Engineer: The target is a DUF1878 family protein from Gammaproteobacteria, possibly a single domain of it.

Target sequence: MNDIKDEIKKIKYQLSVIAECIDYEKNPIPSLILYLDWGDDELNKAHDIFELFETKLEKNEDISWGEFEGMFQKELNIGYQRLKSIVLSFYRNHQWISVCIAYAKANECMEFHIITKNN

Starting minibinder sequence: PSRFSEETKEEVRRILRKAIRRANEEVRKLIEELKIKISSGGGVDADELLAIIELMIRYADDERVKEELEELDAIVRAARA

Here is the predicted structure of the unmutated complex.
């Protein structure tokens, strides 16, 4: 009998109950972490990708948004729909704003209207 | 307005990238504002930057973020002189 496995299952259930109580508009990144089942390593990888592209923008390098999307797919197994949620969440959290704006302008969609109408 | 070297601007940007990951909401907003001011052309108002940095230190609740912001304060003060 694996008591540790049973305790992990119980903890995950309790976390899902707590997640339903979180206001995602006020806490976009905590909500994102719970939604994607992320730990510290996954969040740091996302930060690293955004930071890399922020440095590219600051140096006026040509941006490949295909490369940006590809890094999320390769390193985090994140597809386009979840990537849109990640971009929106960082924008609402006041992080990596220049990358969020640039991506939203290059990949217009209804979800990004809050970004593009103000920028 | 002060003229900061590209090396100084890059050091400022490096610290801001480090701090933004653990900063609270008020500090994150100020970090993003400061990033914009550093990236703009022309002279940078060092006194305005220092005012923003001092507000960030006041609002910060994470000790590592405070240490990073104090380092930032020192860099901008040195560049102003």
């Amino acid at each position: 009998m694996n008591d540790i496995k049973d305790e992990i299952k119980k903890i995950k259930y309790q976390l899902s109950v707590i997640a339903e109580c979180i206001d995602y508009e006020k806490n976009p990144i905590p909500s994102l972490i719970l939604y994607l089942d992320w730990g510290d390593d996954e969040l740091n990888k996302a930060h690293d990708i955004f930071e890399l592209f922020e440095t590219k923008l600051e140096k006026n390098e040509d941006i490949s948004w295909g490369e940006f999307e590809g890094m999320f797919q390769k390193e985090l197994n994140i597809g386009y729909q979840r990537l849109k949620s990640i971009v929106l969440s960082f924008y609402r959290n006041h992080q990596w704003i220049s990358v969020c704006i640039a991506y939203a302008k290059a990949n217009e969609c209804m979800e990004f209207h809050i970004i593009t109408k103000n920028n | 307005p002060s003229r900061f070297s590209e090396e100084t601007k890059e050091e400022v940007r490096r610290i801001l990238r480090k701090a933004i990951r653990r900063a609270n909401e008020e500090v994150r907003k100020l970090i993003e504002e400061l990033k914009i001011k550093i990236s703009s052309g022309g002279g940078v108002d060092a006194d305005e930057l220092l005012a923003i940095i001092e507000l960030m230190i006041r609002y910060a609740d994470d000790e590592r973020v405070k240490e990073e912001l104090e380092e930032l304060d020192a860099i901008v003060r040195a560049a102003r002189a």

Analyst: Every structure and binding outcome here is predicted by computation, and none is measured in a laboratory.

Engineer: What happens with R to L at position 17, in the binder's first helix?

Analyst: Predicted affinity falls sharply, so the starting design remains the parent. R17 lies against the target's E51, T55 and W96, and leucine reaches only E51 and W96. Farther along the binder, E32 loses its hydrogen bond to the target's W96 backbone, and K35 no longer rests against the target's E54. A long, positive side chain probably suits this acidic surface better than a short, nonpolar one.

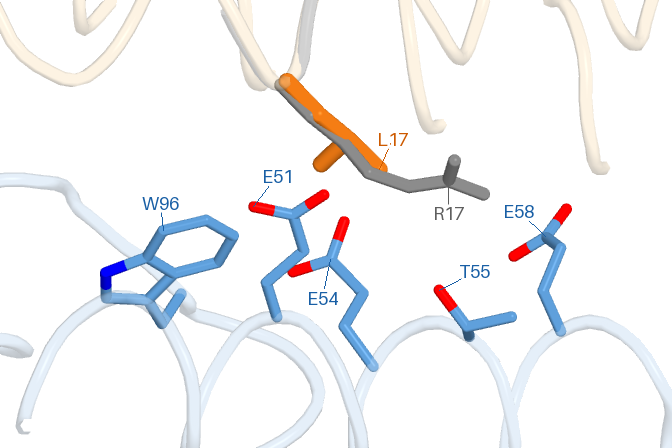
R to L at binder position 17 near target E51, T55 and W96, with the old side chain in gray, the new one in orange and target residues in blue. Throughout, dashed lines are the polar contacts of just the one model drawn; the text follows the consensus of the predictions, so the two can differ.

Engineer: And R to T at position 22, in the same helix?

Analyst: This variant is more likely to bind, by the model, and becomes the parent. Neither arginine nor threonine makes a lasting contact with the target here, so the contacts don't explain the gain. An indirect effect on the binder's own shape is possible.

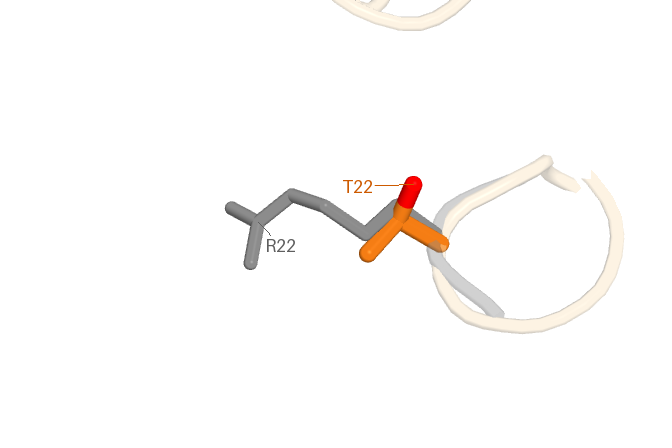
R to T at binder position 22, with no target residue near enough to be drawn.

Engineer: With T22 in place, how does R to L at position 17 fare?

Analyst: The calculation again strongly disfavors it, and the parent stays. In this parent, R17 forms a salt bridge with the target's E58 as well as touching E51, T55 and W96. With leucine, the model cannot place the binder with confidence. Leucine has no charge to pair with a glutamate, and the same outcome in two backgrounds suggests a real preference within the model.

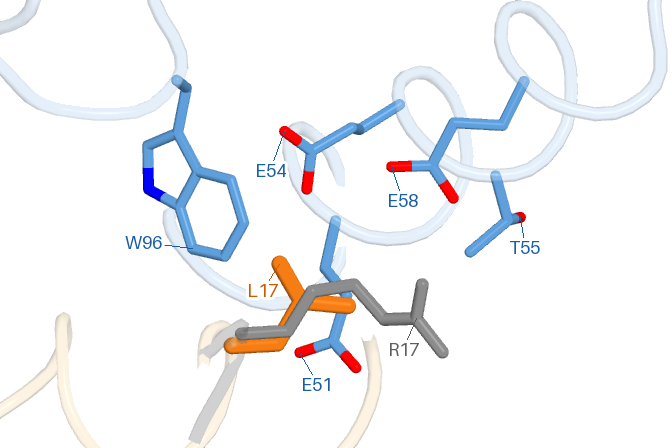
R to L at binder position 17, laid onto the parent's pose, near target E51, E54, T55, E58 and W96.

Engineer: What about R to K at position 28, in the second helix?

Analyst: Predicted affinity drops steeply, and the mutation is left out. R28 hydrogen bonds to both the backbone and the side chain of N93, in a target loop, and leans against the neighboring H94 and Q95. Lysine keeps only the backbone bond and the Q95 contact. The binder's E25 gains a hydrogen bond to H94, but E32 loses its bond to the target's W96 and K35 its close fit against E54. Positive charge alone seems insufficient: arginine's broad guanidinium group can bridge acceptors that a single amine may not span.

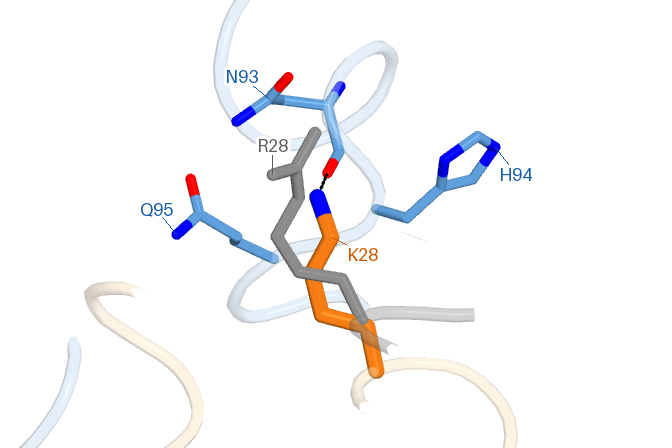
R to K at binder position 28, beside target N93, H94 and Q95.

Engineer: Farther along that helix, what does K to H at position 35 do?

Analyst: It makes the binder much less likely to bind, by the model, so K35 stays. The lysine lies along the target's E54 and forms a salt bridge with it, while the histidine variant has no reliable predicted placement. Histidine is shorter and mostly uncharged at neutral pH, which probably makes it a poor partner for that glutamate.

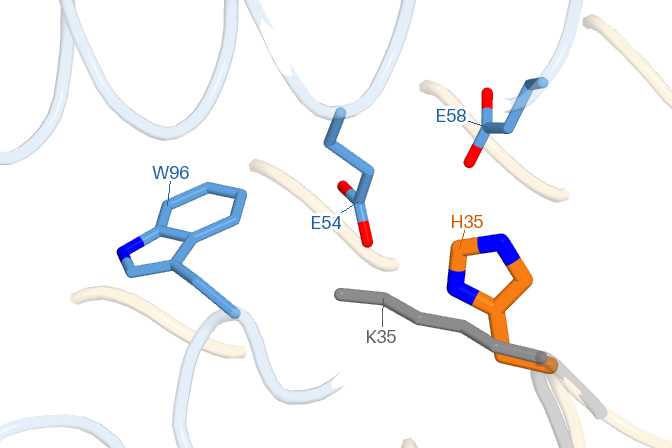
K to H at binder position 35, laid onto the parent's pose, near target E54, E58 and W96.

Engineer: How about E to N at position 25, also in the second helix?

Analyst: Predicted affinity is essentially unchanged, and so the parent is kept. E25 sits against the target's H94, which the shorter asparagine only grazes. Since both the charge and much of the contact go at no clear cost, this residue appears to contribute little.

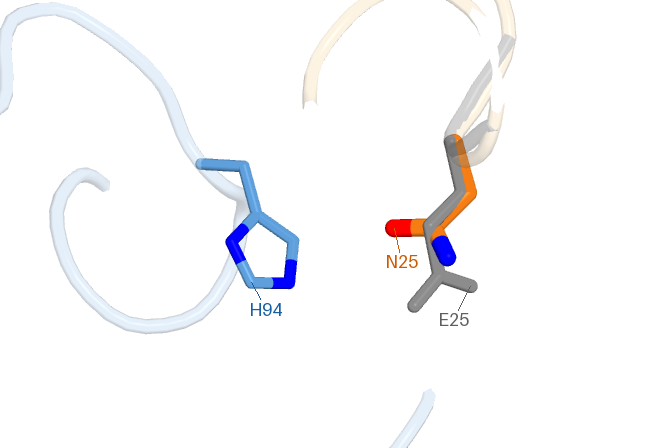
E to N at binder position 25, next to target H94.

Engineer: What does the model make of E to D at position 32, in that helix?

Analyst: It disfavors the variant, which is not carried forward. E32 hydrogen bonds to the target's W96 backbone and touches I97, though it also sits close to the like charge of E54. Aspartate, one carbon shorter, keeps only the I97 contact, and the binder's K35 stops resting against E54. The charge is the same, so the reduced reach may be what matters.

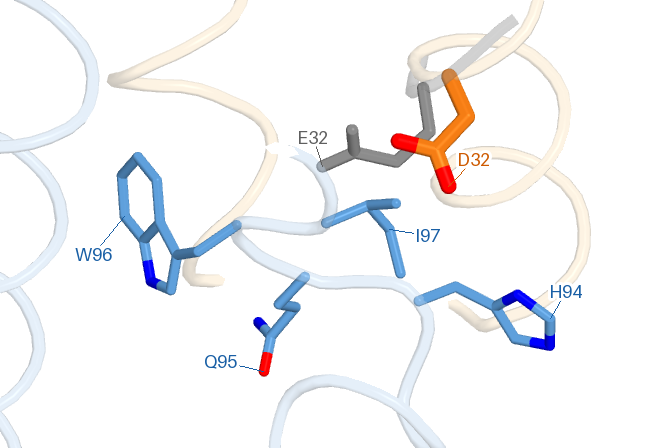
E to D at binder position 32, near target H94, Q95, W96 and I97.

Engineer: And E to Y at position 32?

Analyst: The calculation rates it about level with the parent, so E32 stays. Tyrosine also gives up the hydrogen bond to the target's W96, but it touches I97, removes the like-charge pairing with E54 and leaves the binder's K35 contacts intact. The hydrogen bond therefore looks dispensable, perhaps because a large side chain can compensate by filling the space.

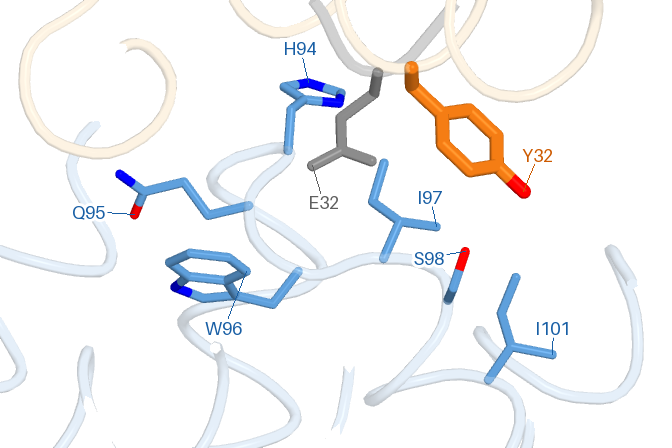
E to Y at binder position 32, with target H94 through S98 and I101.

Engineer: Back in the first helix, what comes of I to H at position 20?

Analyst: A large fall in predicted affinity, and the parent holds. I20 hydrogen bonds through its backbone to the target's Q95 and nestles against Q95 and W96. Histidine keeps all of these, so the contacts alone don't account for the fall. A branched, nonpolar side chain may simply fit beside the tryptophan better than a flat, polar ring.

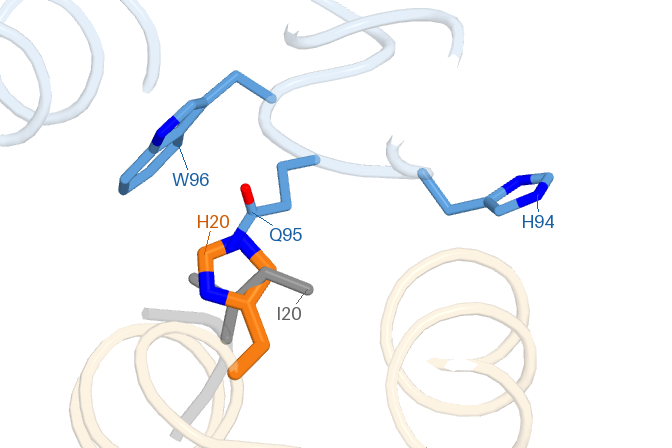
I to H at binder position 20, beside target H94, Q95 and W96.

Engineer: What about E to A at position 32?

Analyst: By the model, this variant is less likely to bind, and it is set aside. Alanine has no persistent contact with the target, so both the W96 hydrogen bond and the I97 contact go. As with aspartate, the binder's K35 also loses its snug fit against the target's E54. Glutamate and tyrosine both preserve that fit, which suggests that a longer side chain at 32 helps seat this stretch of helix.

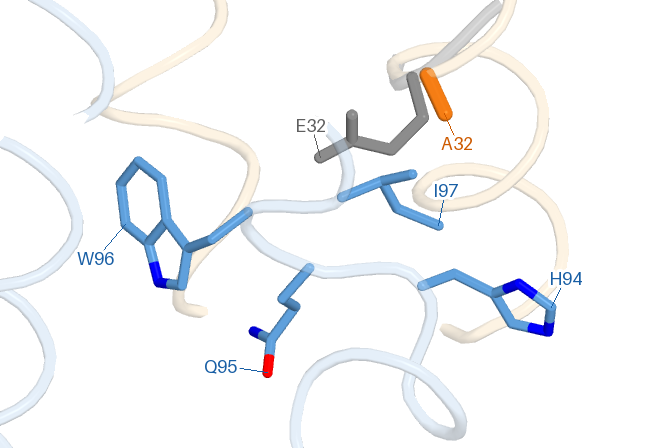
E to A at binder position 32, near target H94, Q95, W96 and I97.

Engineer: How does R to S at position 28 turn out?

Analyst: It is heavily disfavored by the calculation, so R28 remains. Serine touches only the target's H94, losing both hydrogen bonds to N93 and the contact with Q95. Its hydroxyl can form hydrogen bonds, but is probably too close to the binder's backbone to reach arginine's partners.

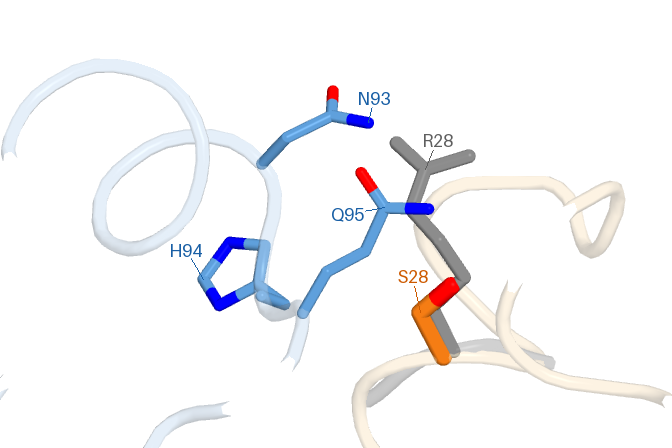
R to S at binder position 28, beside target N93, H94 and Q95.

Engineer: Take R to K at position 21, in the first helix. What happens?

Analyst: Predicted affinity falls a long way, and the parent is unchanged. R21 lies against the target's H47 and forms salt bridges with D48 and E51. Lysine retains all of that and even adds a contact with the target's W96, so no lost contact explains the result. Arginine's flat, forked tip may engage two carboxylates with better geometry than lysine's amine.

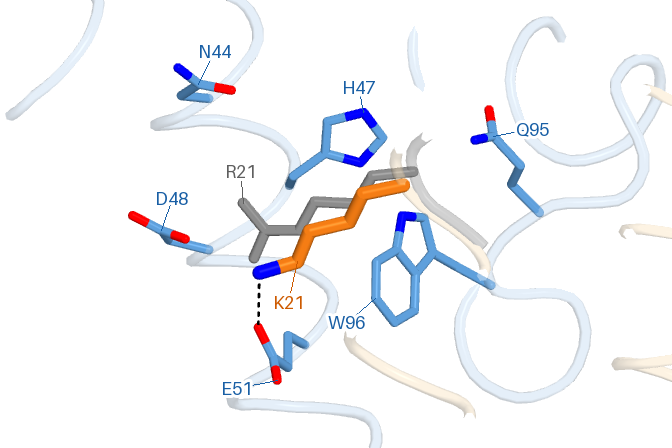
R to K at binder position 21, near target H47, D48, E51 and W96.

Engineer: And I to Y at position 20?

Analyst: This variant is far less likely to bind, by the model, and isoleucine stays. Where I20 fits against the target's Q95 and W96, tyrosine leaves the model unsure how the two proteins meet. Taken with histidine, that suggests the spot suits a compact aliphatic side chain and accommodates rings with polar groups poorly.

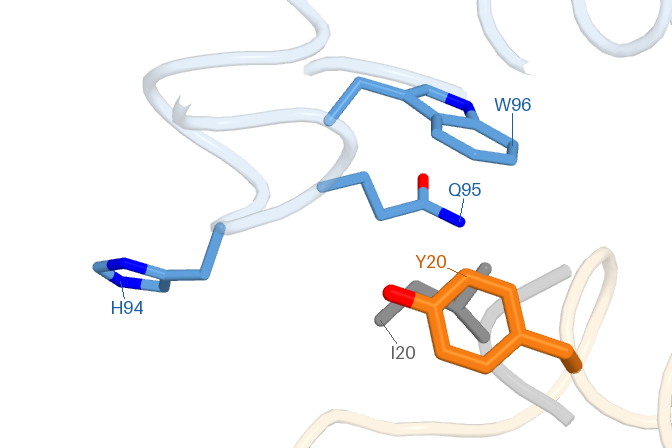
I to Y at binder position 20, beside target H94, Q95 and W96.

Engineer: What does R to M at position 28 give?

Analyst: A steep drop in predicted affinity, so it is not kept. Methionine still touches the target's Q95 but loses H94 and both hydrogen bonds to N93. The binder's E32 also loses its bond to W96, and K35 its close fit against E54. Lysine offers charge, serine a hydroxyl and methionine length, yet none reproduces the double hold on N93, which is probably what this loop rewards.

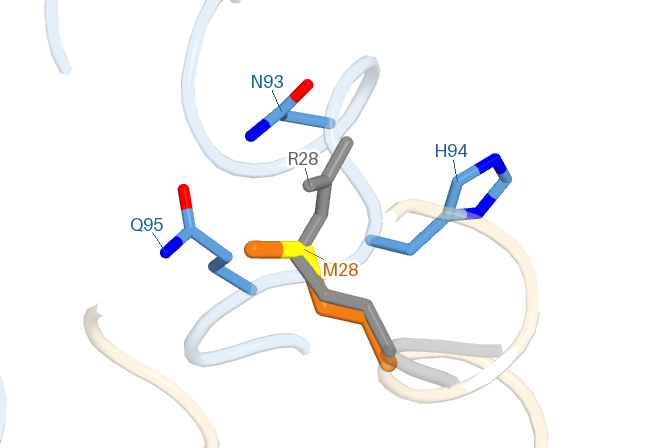
R to M at binder position 28, beside target N93, H94 and Q95.

Engineer: What about R to S at position 21?

Analyst: The calculation strongly disfavors it, and R21 is retained. No dependable arrangement of the complex emerges, so there are no new contacts to compare. Serine is small and neutral, and presumably cannot replace arginine's salt bridges with the target's D48 and E51 or its contact with H47.

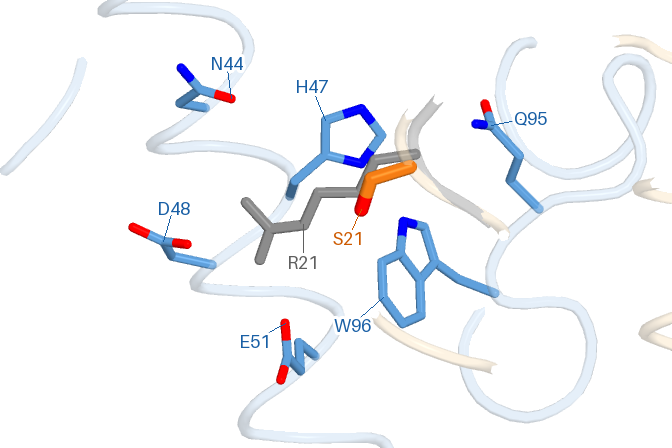
R to S at binder position 21, laid onto the parent's pose, near target H47, D48 and E51.

Engineer: And R to Q at position 21?

Analyst: Predicted affinity plunges, leaving the parent in place. Glutamine is longer than serine but cannot form salt bridges with the target's D48 and E51 either, and the binder's placement is again uncertain. Both neutral residues lose a well-defined complex, while lysine keeps one yet fares badly. This site seems to need arginine's shape as well as its charge.

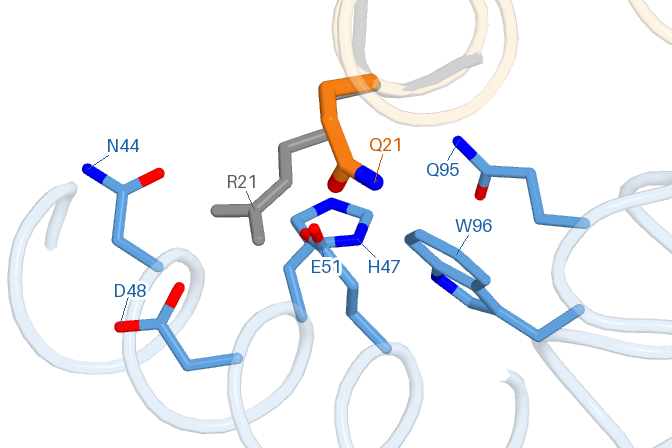
R to Q at binder position 21, laid onto the parent's pose, near target H47, D48 and E51.

Engineer: How does D to R at position 73, in the binder's fourth helix, fare?

Analyst: Predicted affinity rises, and this variant becomes the parent, carrying T22 with it. Neither residue at 73 is in sustained contact with the target, so the contacts offer no explanation. The charge reversal could help at long range, given the acidic binding site, or act within the binder, but both ideas are conjecture.

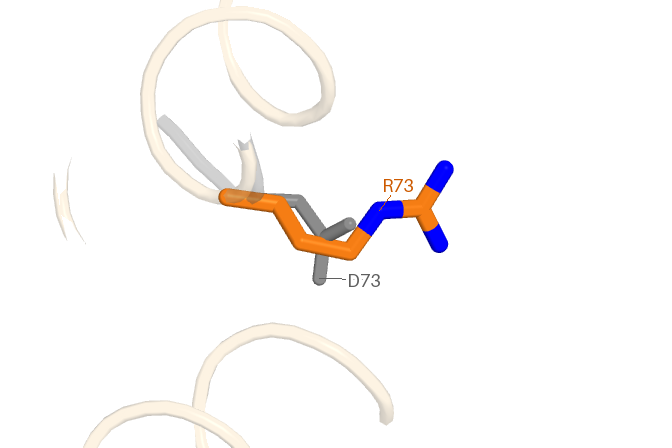
D to R at binder position 73, with no target residue near enough to be drawn.

Engineer: What follows from K to P at position 35?

Analyst: The variant is much less likely to bind, by the model, and is discarded. K35 pairs with the target's E54, whereas with proline the model settles on no trustworthy complex. Like histidine, proline lacks lysine's reach and dependable charge. It also has no backbone NH, so it may distort the second helix as well.

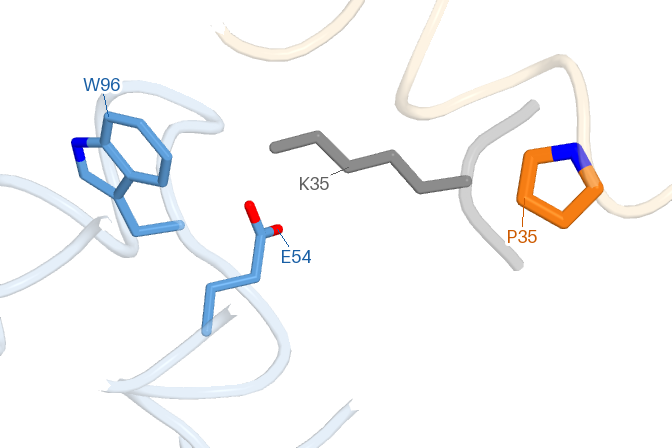
K to P at binder position 35, laid onto the parent's pose, near target E54 and W96.

Engineer: And K to I at position 29, in the second helix?

Analyst: Predicted affinity holds about steady, so the parent keeps K29. Lysine and isoleucine both rest against the target's H94, which suggests this contact doesn't need a charge. The binder's R17 stops touching the target's E54, at no evident cost.

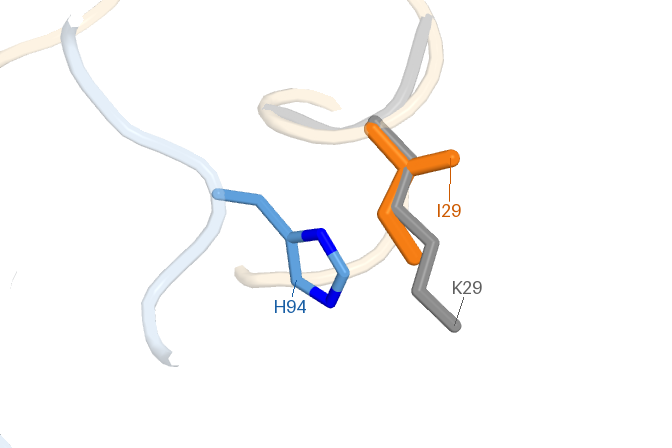
K to I at binder position 29, next to target H94.

Engineer: Which design comes out best overall?

Analyst: The one with R to T at position 22 and D to R at position 73. The calculation favors it by a wide margin over the start and predicts its interface with confidence. Each mutation helps as a separate step, though neither residue has a stable contact with the target.

Final sequence: PSRFSEETKEEVRRILRKAIRTANEEVRKLIEELKIKISSGGGVDADELLAIIELMIRYADDERVKEELEELRAIVRAARA

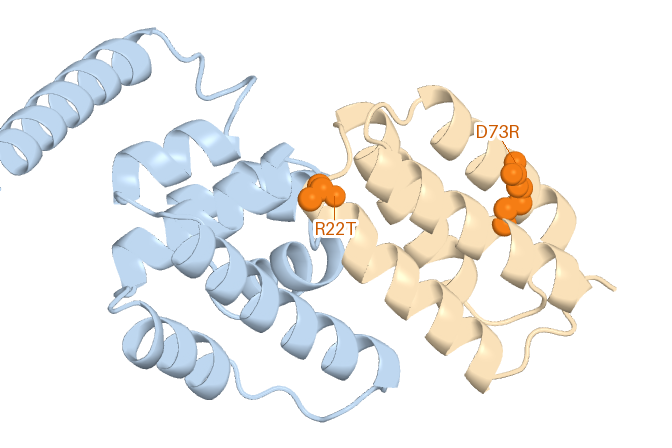
The whole final complex, with the target in pale blue, the binder in pale orange and the side chains changed from the start, T22 and R73, as orange spheres.

Engineer: So what does this target want from a binder?

Analyst: The predictions favor long, positive side chains facing its acidic helix. The binder's R17 pairs with the target's E51 and E58, R21 with D48 and E51, and K35 with E54. At the target's loop, they favor the binder's R28 for its two hydrogen bonds to N93, and a compact, nonpolar I20 against Q95 and W96.

Binder position 32, beside the target's I97, seems to need size more than charge, with glutamate and tyrosine about equal. Positions 25 and 29, by the target's H94, each tolerate the one change tried. Away from the interface, T22 and R73 are worth keeping.

The predictions argue against neutral replacements at binder positions 17, 21, 28 and 35, histidine or tyrosine at 20, and short side chains at 32. They also argue against treating lysine as a substitute for arginine at 21 or 28, even where the contacts appear to survive.